The target is the sigma factor-binding protein Crl from Vibrionaceae.

Target sequence: MSDKLPLSHGRLKTRFTALGPYFREGKSDTERYFFDSLSVCVDAKKDPDAREFWGWWFEMTPEGEGFTYRYGFGLYDKKGDWVAKSIPREAQAAVDKTLTNFYAKLSALLDDELGLSLSPSQALTEPELACSE

Starting minibinder sequence: MSADALARLIRRLKFGIGFLLADGVEEVDKEYPGASKKKLYRLYLKALKKANKAIVKEALKFMKKKKLSKKDRKKILKELKEFFNKQKKQLQ

The two are predicted to dock like this:
């Protein structure tokens, strides 16, 4: 439940939308905030509706006075579904950079501006994220 | 097209703008080390306009090719315009 958070669901959505194109309002509700990044296009010659992307998804759940998170890497396929796949070596740096940048922005918003914690979920299977600064 | 398909297309276009902008910003930073914040803003804004123009041009070609309805075309262009304004504000 998010009744311990200092901002309403609507206010949080506004703040998360301002971070960039990451926030998925249609996949989010009061108990779950979902983000993703279409970081590296697989084939830019395809029509915009058929393009696939290497990237990540990121999910956080209200818990206590903050959120717990988990995330994963994969392919955003042409149907708009995340498929778990290893990121190709040539795309890895760019995908990692987008995740690092997003996490830094999200952490700054939650911790510095809102006073909310952001911690790994017990369900996290990827390495714990850290701000580079 | 369905509401879900339209939303997915719009998100793909927004990410296109964002990553073209990121490339442009990187080039500006390389070419103009030590430039004033005012000069950097103007150069970043130029990069944003270029990225936006490229993606809007691509979207217009796609709308024609797929014969999207007037309603869908207006929605796409409105969303891209709103995204442009948000990105411009973030450059300041």
């Amino acid at each position: 439940m998010s009744d311990k958070l200092p901002l309403s669901h609507g206010r949080l959505k506004t703040r998360f939308t301002a971070l960039g194109p990451y926030f998925r309002e249609g996949k989010s509700d009061t108990e779950r905030y979902f983000f993703d990044s279409l970081s590296v296009c697989v084939d830019a010659k395809k029509d915009p509706d058929a393009r696939e992307f290497w990237g990540w998804w990121f999910e956080m759940t209200p818990e206590g006075e903050g959120f717990t998170y988990r995330y994963g890497f994969g392919l955003y396929d042409k149907k708009g579904d995340w498929v778990a796949k290893s990121i190709p070596r040539e795309a890895q740096a760019a995908v990692d950079k987008t995740l690092t940048n997003f996490y830094a922005k999200l952490s700054a918003l939650l911790d510095d501006e809102l006073g909310l914690s952001l911690s790994p979920s017990q369900a996290l299977t990827e390495p714990e994220l850290a701000c580079s600064e | 097209m369905s509401a879900d398909a339209l939303a997915r297309l719009i998100r793909r276009l927004k990410f296109g703008i964002g990553f073209l902008l990121a490339d442009g910003v990187e080039e500006v930073d390389k070419e103009y080390p030590g430039a004033s914040k005012k000069k950097l803003y103007r150069l970043y804004l130029k990069a944003l306009k270029k990225a936006n123009k490229a993606i809007v041009k691509e979207a217009l070609k796609f709308m024609k090719k797929k014969k999207l309805s007037k309603k869908d075309r207006k929605k796409i262009l409105k969303e891209l315009k709103e995204f442009f304004n948000k990105q411009k504000k973030q450059l300041q």

All structures and binding outcomes here are computed, not measured.

Step 1. Is the binder with R11V/F62R predicted to be weaker or stronger?

Prediction: Much weaker, so the starting sequence remains the working design. Binder Arg11 forms a salt bridge with target Asp36, while binder Phe62 rests on Crl's Asp47–Asp49 loop. The variant cannot be placed reliably, and either loss could be responsible.

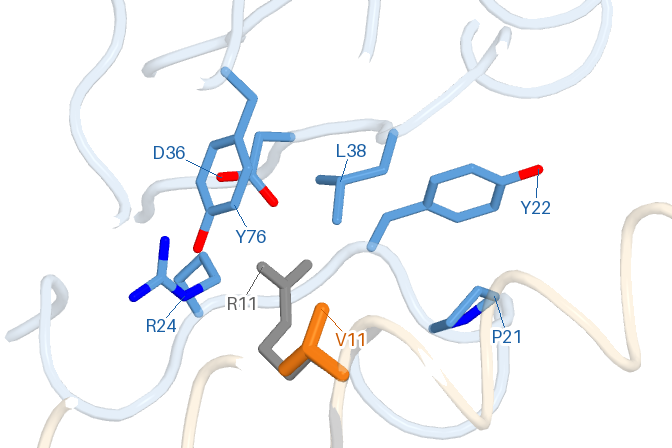
R11V overlaid on the earlier pose near target Pro21, Arg24 and Asp36, with the old side chain gray, the new one orange and target residues blue. Only one of the repeated predictions is pictured each time, with dashes for its possible hydrogen bonds; only those that persist from model to model count as bonds in the text.

Step 2. Is tighter or looser binding expected after R12N?

Prediction: Looser. Binder Arg12 hydrogen-bonds to Crl's backbone at Asp49, Arg51, Asp77 and Lys78 and lies against its Phe53. No dependable pose emerges with asparagine, which may be too short for those bonds and too polar to suit the ring.

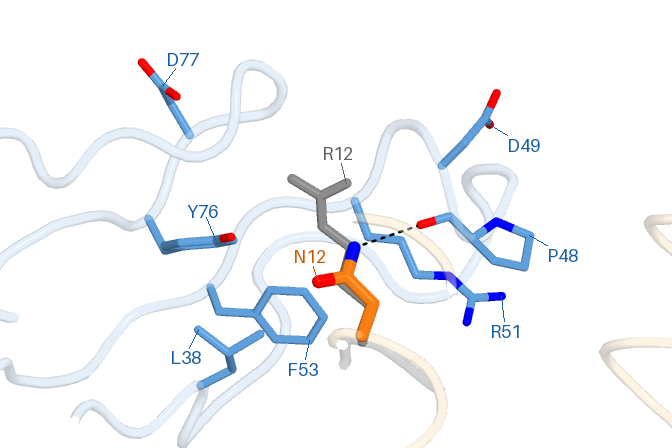
R12N beside target Asp49, Arg51, Phe53 and Asp77.

Step 3. Would you expect the R12F variant to keep, gain or lose binding?

Prediction: Likely to keep it. The binder shifts, and its Phe12 meets target Cys41 and Phe53. Nonpolar packing and new contacts elsewhere may offset the lost hydrogen bonds. The mutation is not adopted.

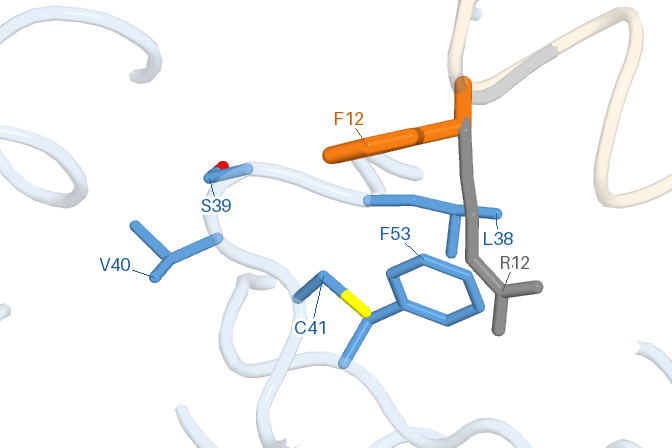
R12F near target Cys41 and Phe53, with the old binder overlaid on the new pose.

Step 4. Weaker or stronger in the model: the binder with F62Y/K65T?

Prediction: Neither. Binder Tyr62 adds a hydrogen bond to target Asp49, while Thr65 gives up lysine's salt bridge to target Asp47. The effects may cancel, and the working design is unchanged.

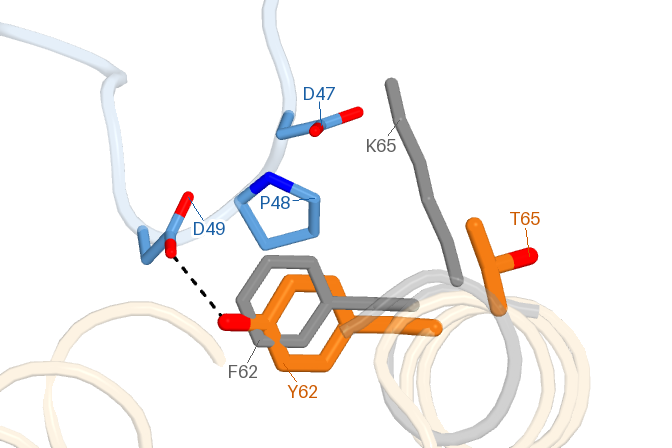
F62Y/K65T beside target Asp47, Pro48 and Asp49.

Step 5. Does F15L/F62K tighten or loosen predicted binding?

Prediction: It loosens it greatly. Binder Phe15 nestles among target Pro21, Tyr22, Ser37 and Leu38, and binder Phe62 covers target Pro48. Removing both rings plausibly costs too much packing, though the variant has no trustworthy pose and neither mutation is tested alone.

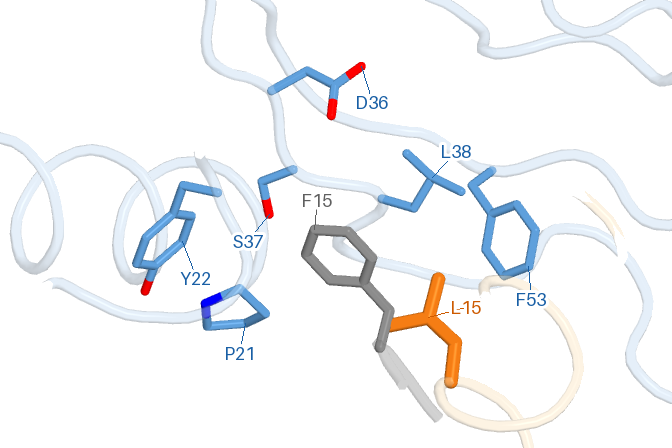
F15L among target Pro21, Tyr22, Ser37 and Leu38.

Step 6. Is L13V/F83V expected to keep, gain or lose binding?

Prediction: Likely to lose a great deal. Binder Leu13 and Phe83 touch target Pro48 and Pro21, respectively. Valine is shorter and less suited to helices, which may matter at either site, but the variant's placement is uncertain.

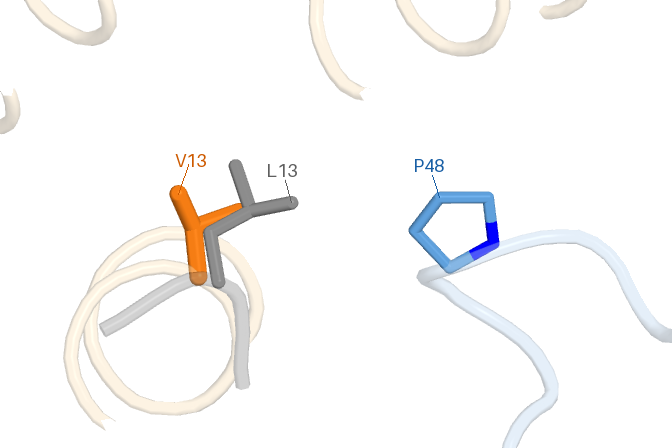
L13V overlaid on the earlier pose beside target Pro48.

Step 7. Should we expect a weaker or stronger binder with L9R?

Prediction: Far weaker. Binder Leu9 leans on target Pro48 and Asp49. Arginine yields no convincing pose despite the nearby acid, suggesting that this spot prefers compact nonpolar packing. The starting sequence still stands.

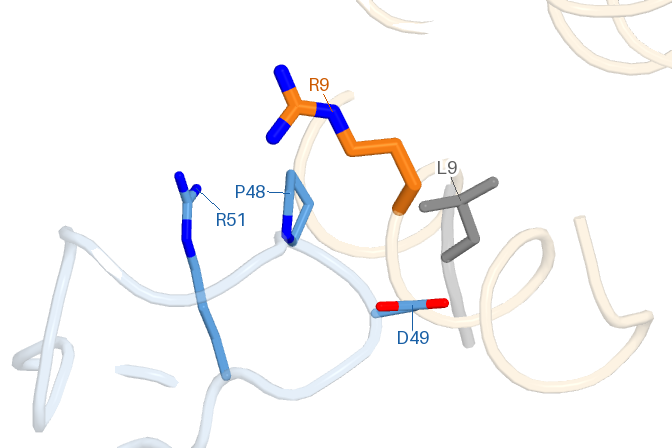
L9R near target Pro48, Asp49 and Arg51.

Step 8. Tighter or looser modelled binding after R12V?

Prediction: Much tighter, and this becomes the working design. Binder Val12 fits against target Pro48 and Phe53, while binder Arg8 takes over the backbone hydrogen bonds to target Asp49 and Arg51. A small nonpolar residue seems to supply packing while leaving room for the arginine one helical turn away.

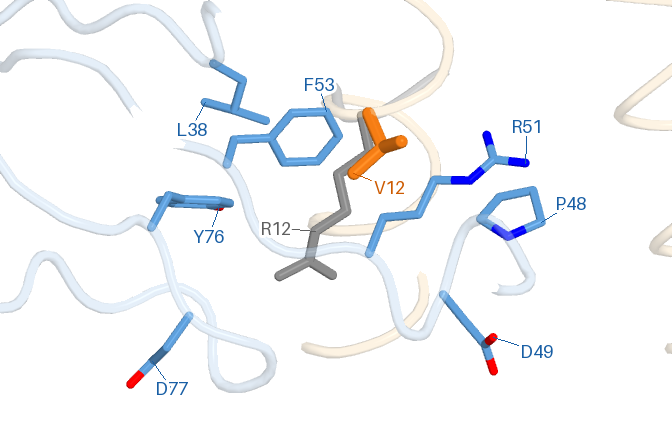
R12V amid target Pro48, Asp49, Arg51 and Phe53.

Step 9. With E58R, is the binder predicted to keep, gain or lose binding?

Prediction: Likely to keep it. Binder Glu58 pairs with target Arg51, whereas arginine finds no lasting partner. That salt bridge appears dispensable, but with nothing gained, Glu58 stays.

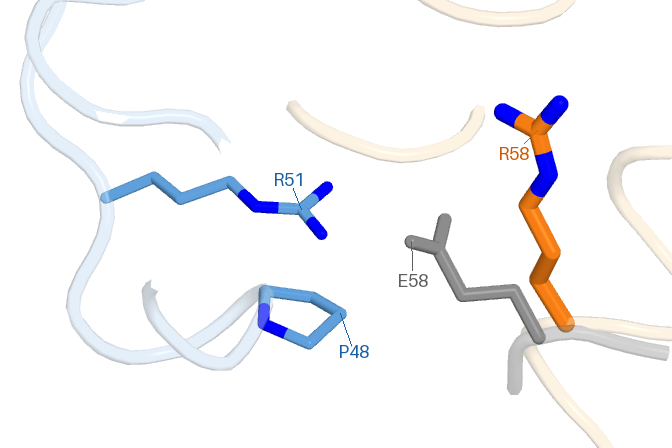
E58R near target Pro48 and Arg51.

Step 10. Is the K65Y binder computed to be weaker or stronger?

Prediction: Weaker, so binder Lys65 stays. Its salt bridge to target Asp47 gives way to a glancing tyrosine contact. The charge pair probably helps here, although step 4 tolerates its loss alongside F62Y.

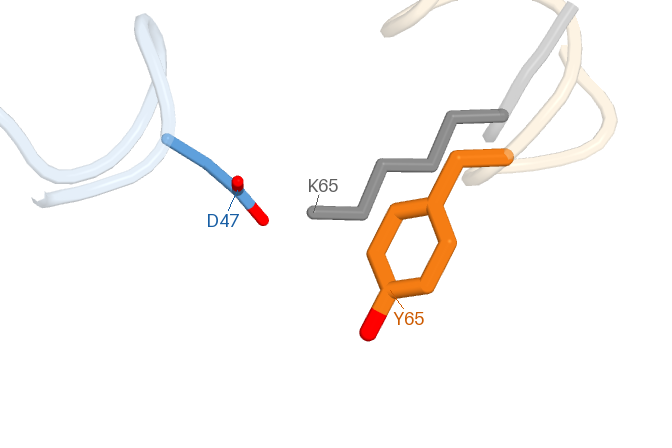
K65Y beside target Asp47.

Step 11. Should binding be predicted tighter or looser after F62Y/F83V?

Prediction: Looser, and both mutations are set aside. Binder Tyr62 keeps its loop contacts and hydrogen-bonds to target Asp49, but binder Val83 loses touch with target Pro21. The missing ring at 83 is the likelier cause, though no variant isolates it.

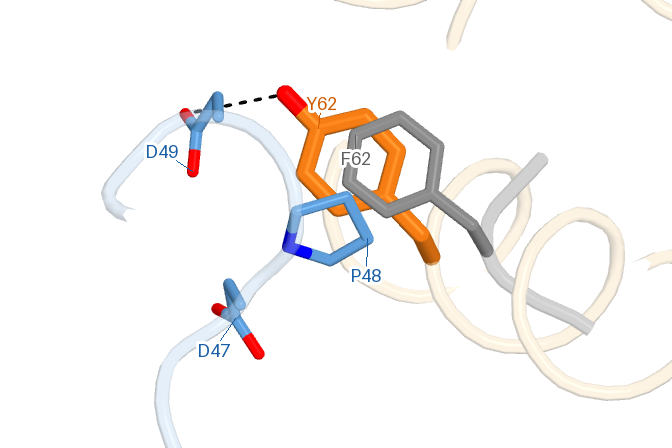
F62Y against target Asp47, Pro48 and Asp49.

Step 12. Do you expect R8L/L13D to keep, gain or lose binding?

Prediction: Likely to lose it heavily, so neither mutation is kept. Leucine's side chain cannot replace the hydrogen bonds from binder Arg8 to Crl's backbone, and aspartate puts a charge where binder Leu13 grazes target Pro48. Without a reliable pose, either explanation remains tentative.

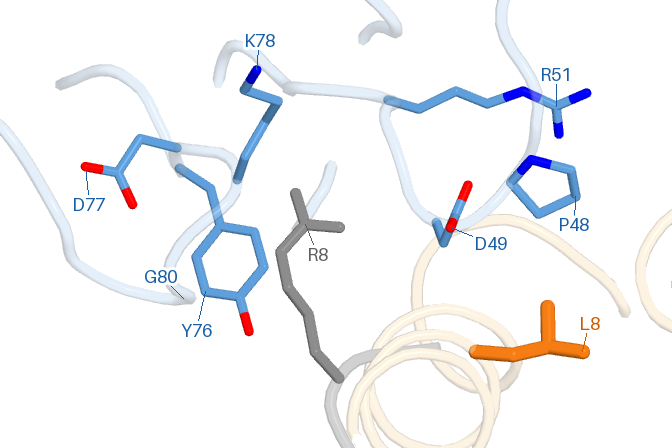
R8L overlaid on the earlier pose near target Asp49, Arg51, Asp77 and Lys78.

Step 13. Does K86R make a weaker or stronger binder in the model?

Prediction: Stronger, and the mutation joins the working design. Lysine and arginine both lie against target Thr17, so the contacts do not explain the gain.

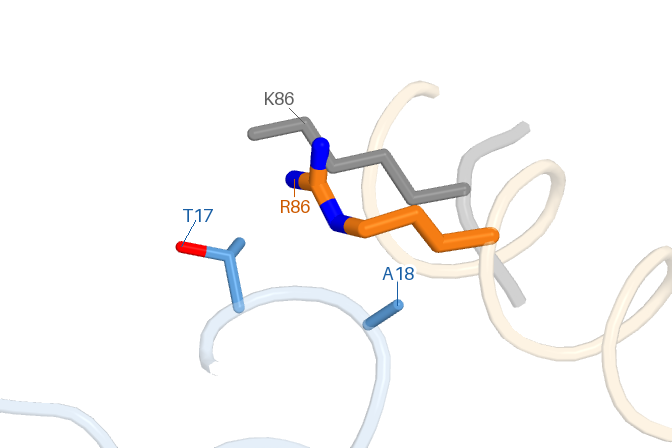
K86R beside target Thr17 and Ala18.

Step 14. Is computed binding tighter or looser after D4R?

Prediction: Neither, really. Binder Asp4 has no stable partner on Crl, while arginine reaches target Asp81 and the backbone of target Lys79. These polar bonds may only repay the cost of displacing water, and Asp4 is retained.

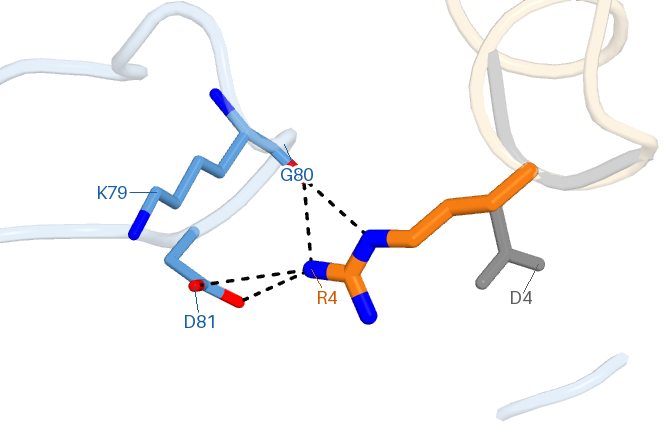
D4R near target Lys79, Gly80 and Asp81.

Step 15. Is the R8Y/A22D variant expected to keep, gain or lose binding?

Prediction: Likely to gain binding, and both mutations carry forward. Binder Tyr8 preserves arginine's backbone hydrogen bonds to target Arg51 and Asp77 and lies along target Lys78 to Gly80. Binder Asp22 forms a salt bridge with target Lys105, where alanine has no steady contact. Either or both could account for the gain.

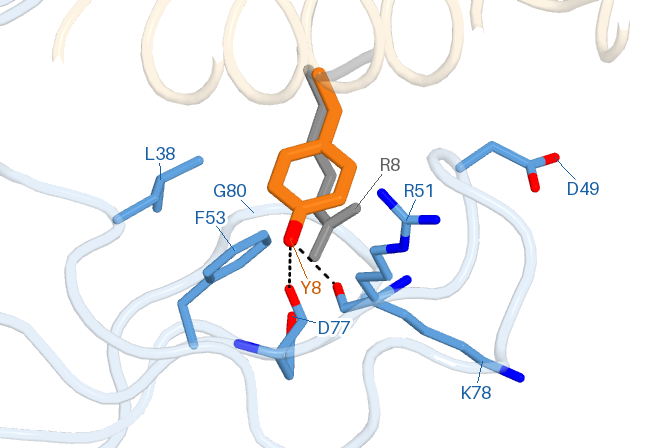
R8Y among target Arg51, Asp77, Lys78 and Gly80.

Step 16. Weaker or stronger, as predicted: the binder with K14A?

Prediction: Weaker, so binder Lys14 stays. Both side chains merely brush target Pro21, and the small contact changes around binder Tyr8 and Val12 offer no clear explanation.

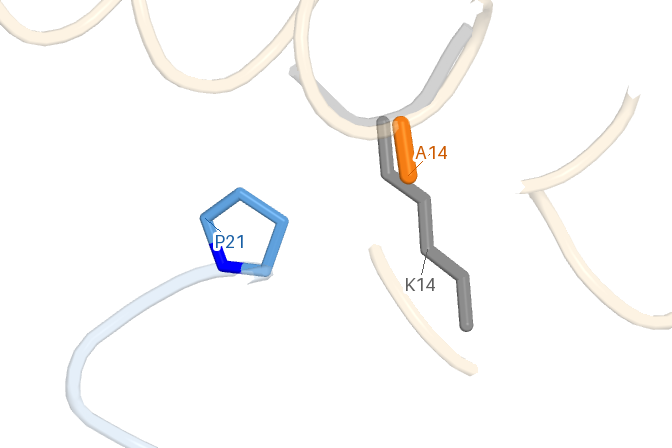
K14A beside target Pro21.

The best design overall carries R8Y/R12V/A22D/K86R and is predicted to bind far better than the start.

Final sequence: MSADALAYLIRVLKFGIGFLLDDGVEEVDKEYPGASKKKLYRLYLKALKKANKAIVKEALKFMKKKKLSKKDRKKILKELKEFFNRQKKQLQ

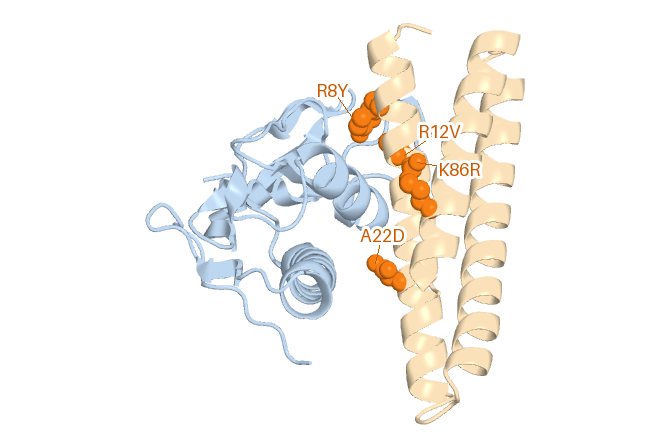
The whole final complex, with Crl pale blue, the binder pale orange and side chains that differ from the start as orange spheres.

The predictions favor a binder whose first helix presents a nonpolar face to Crl: Leu9 on target Pro48, a small Val12 against target Phe53, and the rings of Phe15 and Phe19 around target Leu38. Polar contacts border that face. Binder position 8 suits a side chain that can hydrogen-bond to the target's backbone, such as tyrosine or arginine, while binder Arg11 and Asp22 pair with target Asp36 and Lys105. On the other helices, the predictions favor an aromatic residue at 62 and lysine at 65 against Crl's Asp47 loop, phenylalanine at 83 on target Pro21, and arginine at 86 by target Thr17.

In the binder, they argue against arginine at 9, asparagine at 12, alanine at 14 and tyrosine at 65. Removing the rings at 15, 62 or 83, or replacing Arg11 or Leu13, also looks risky, though that evidence comes only from paired mutations. An added salt bridge does not by itself ensure better predicted binding.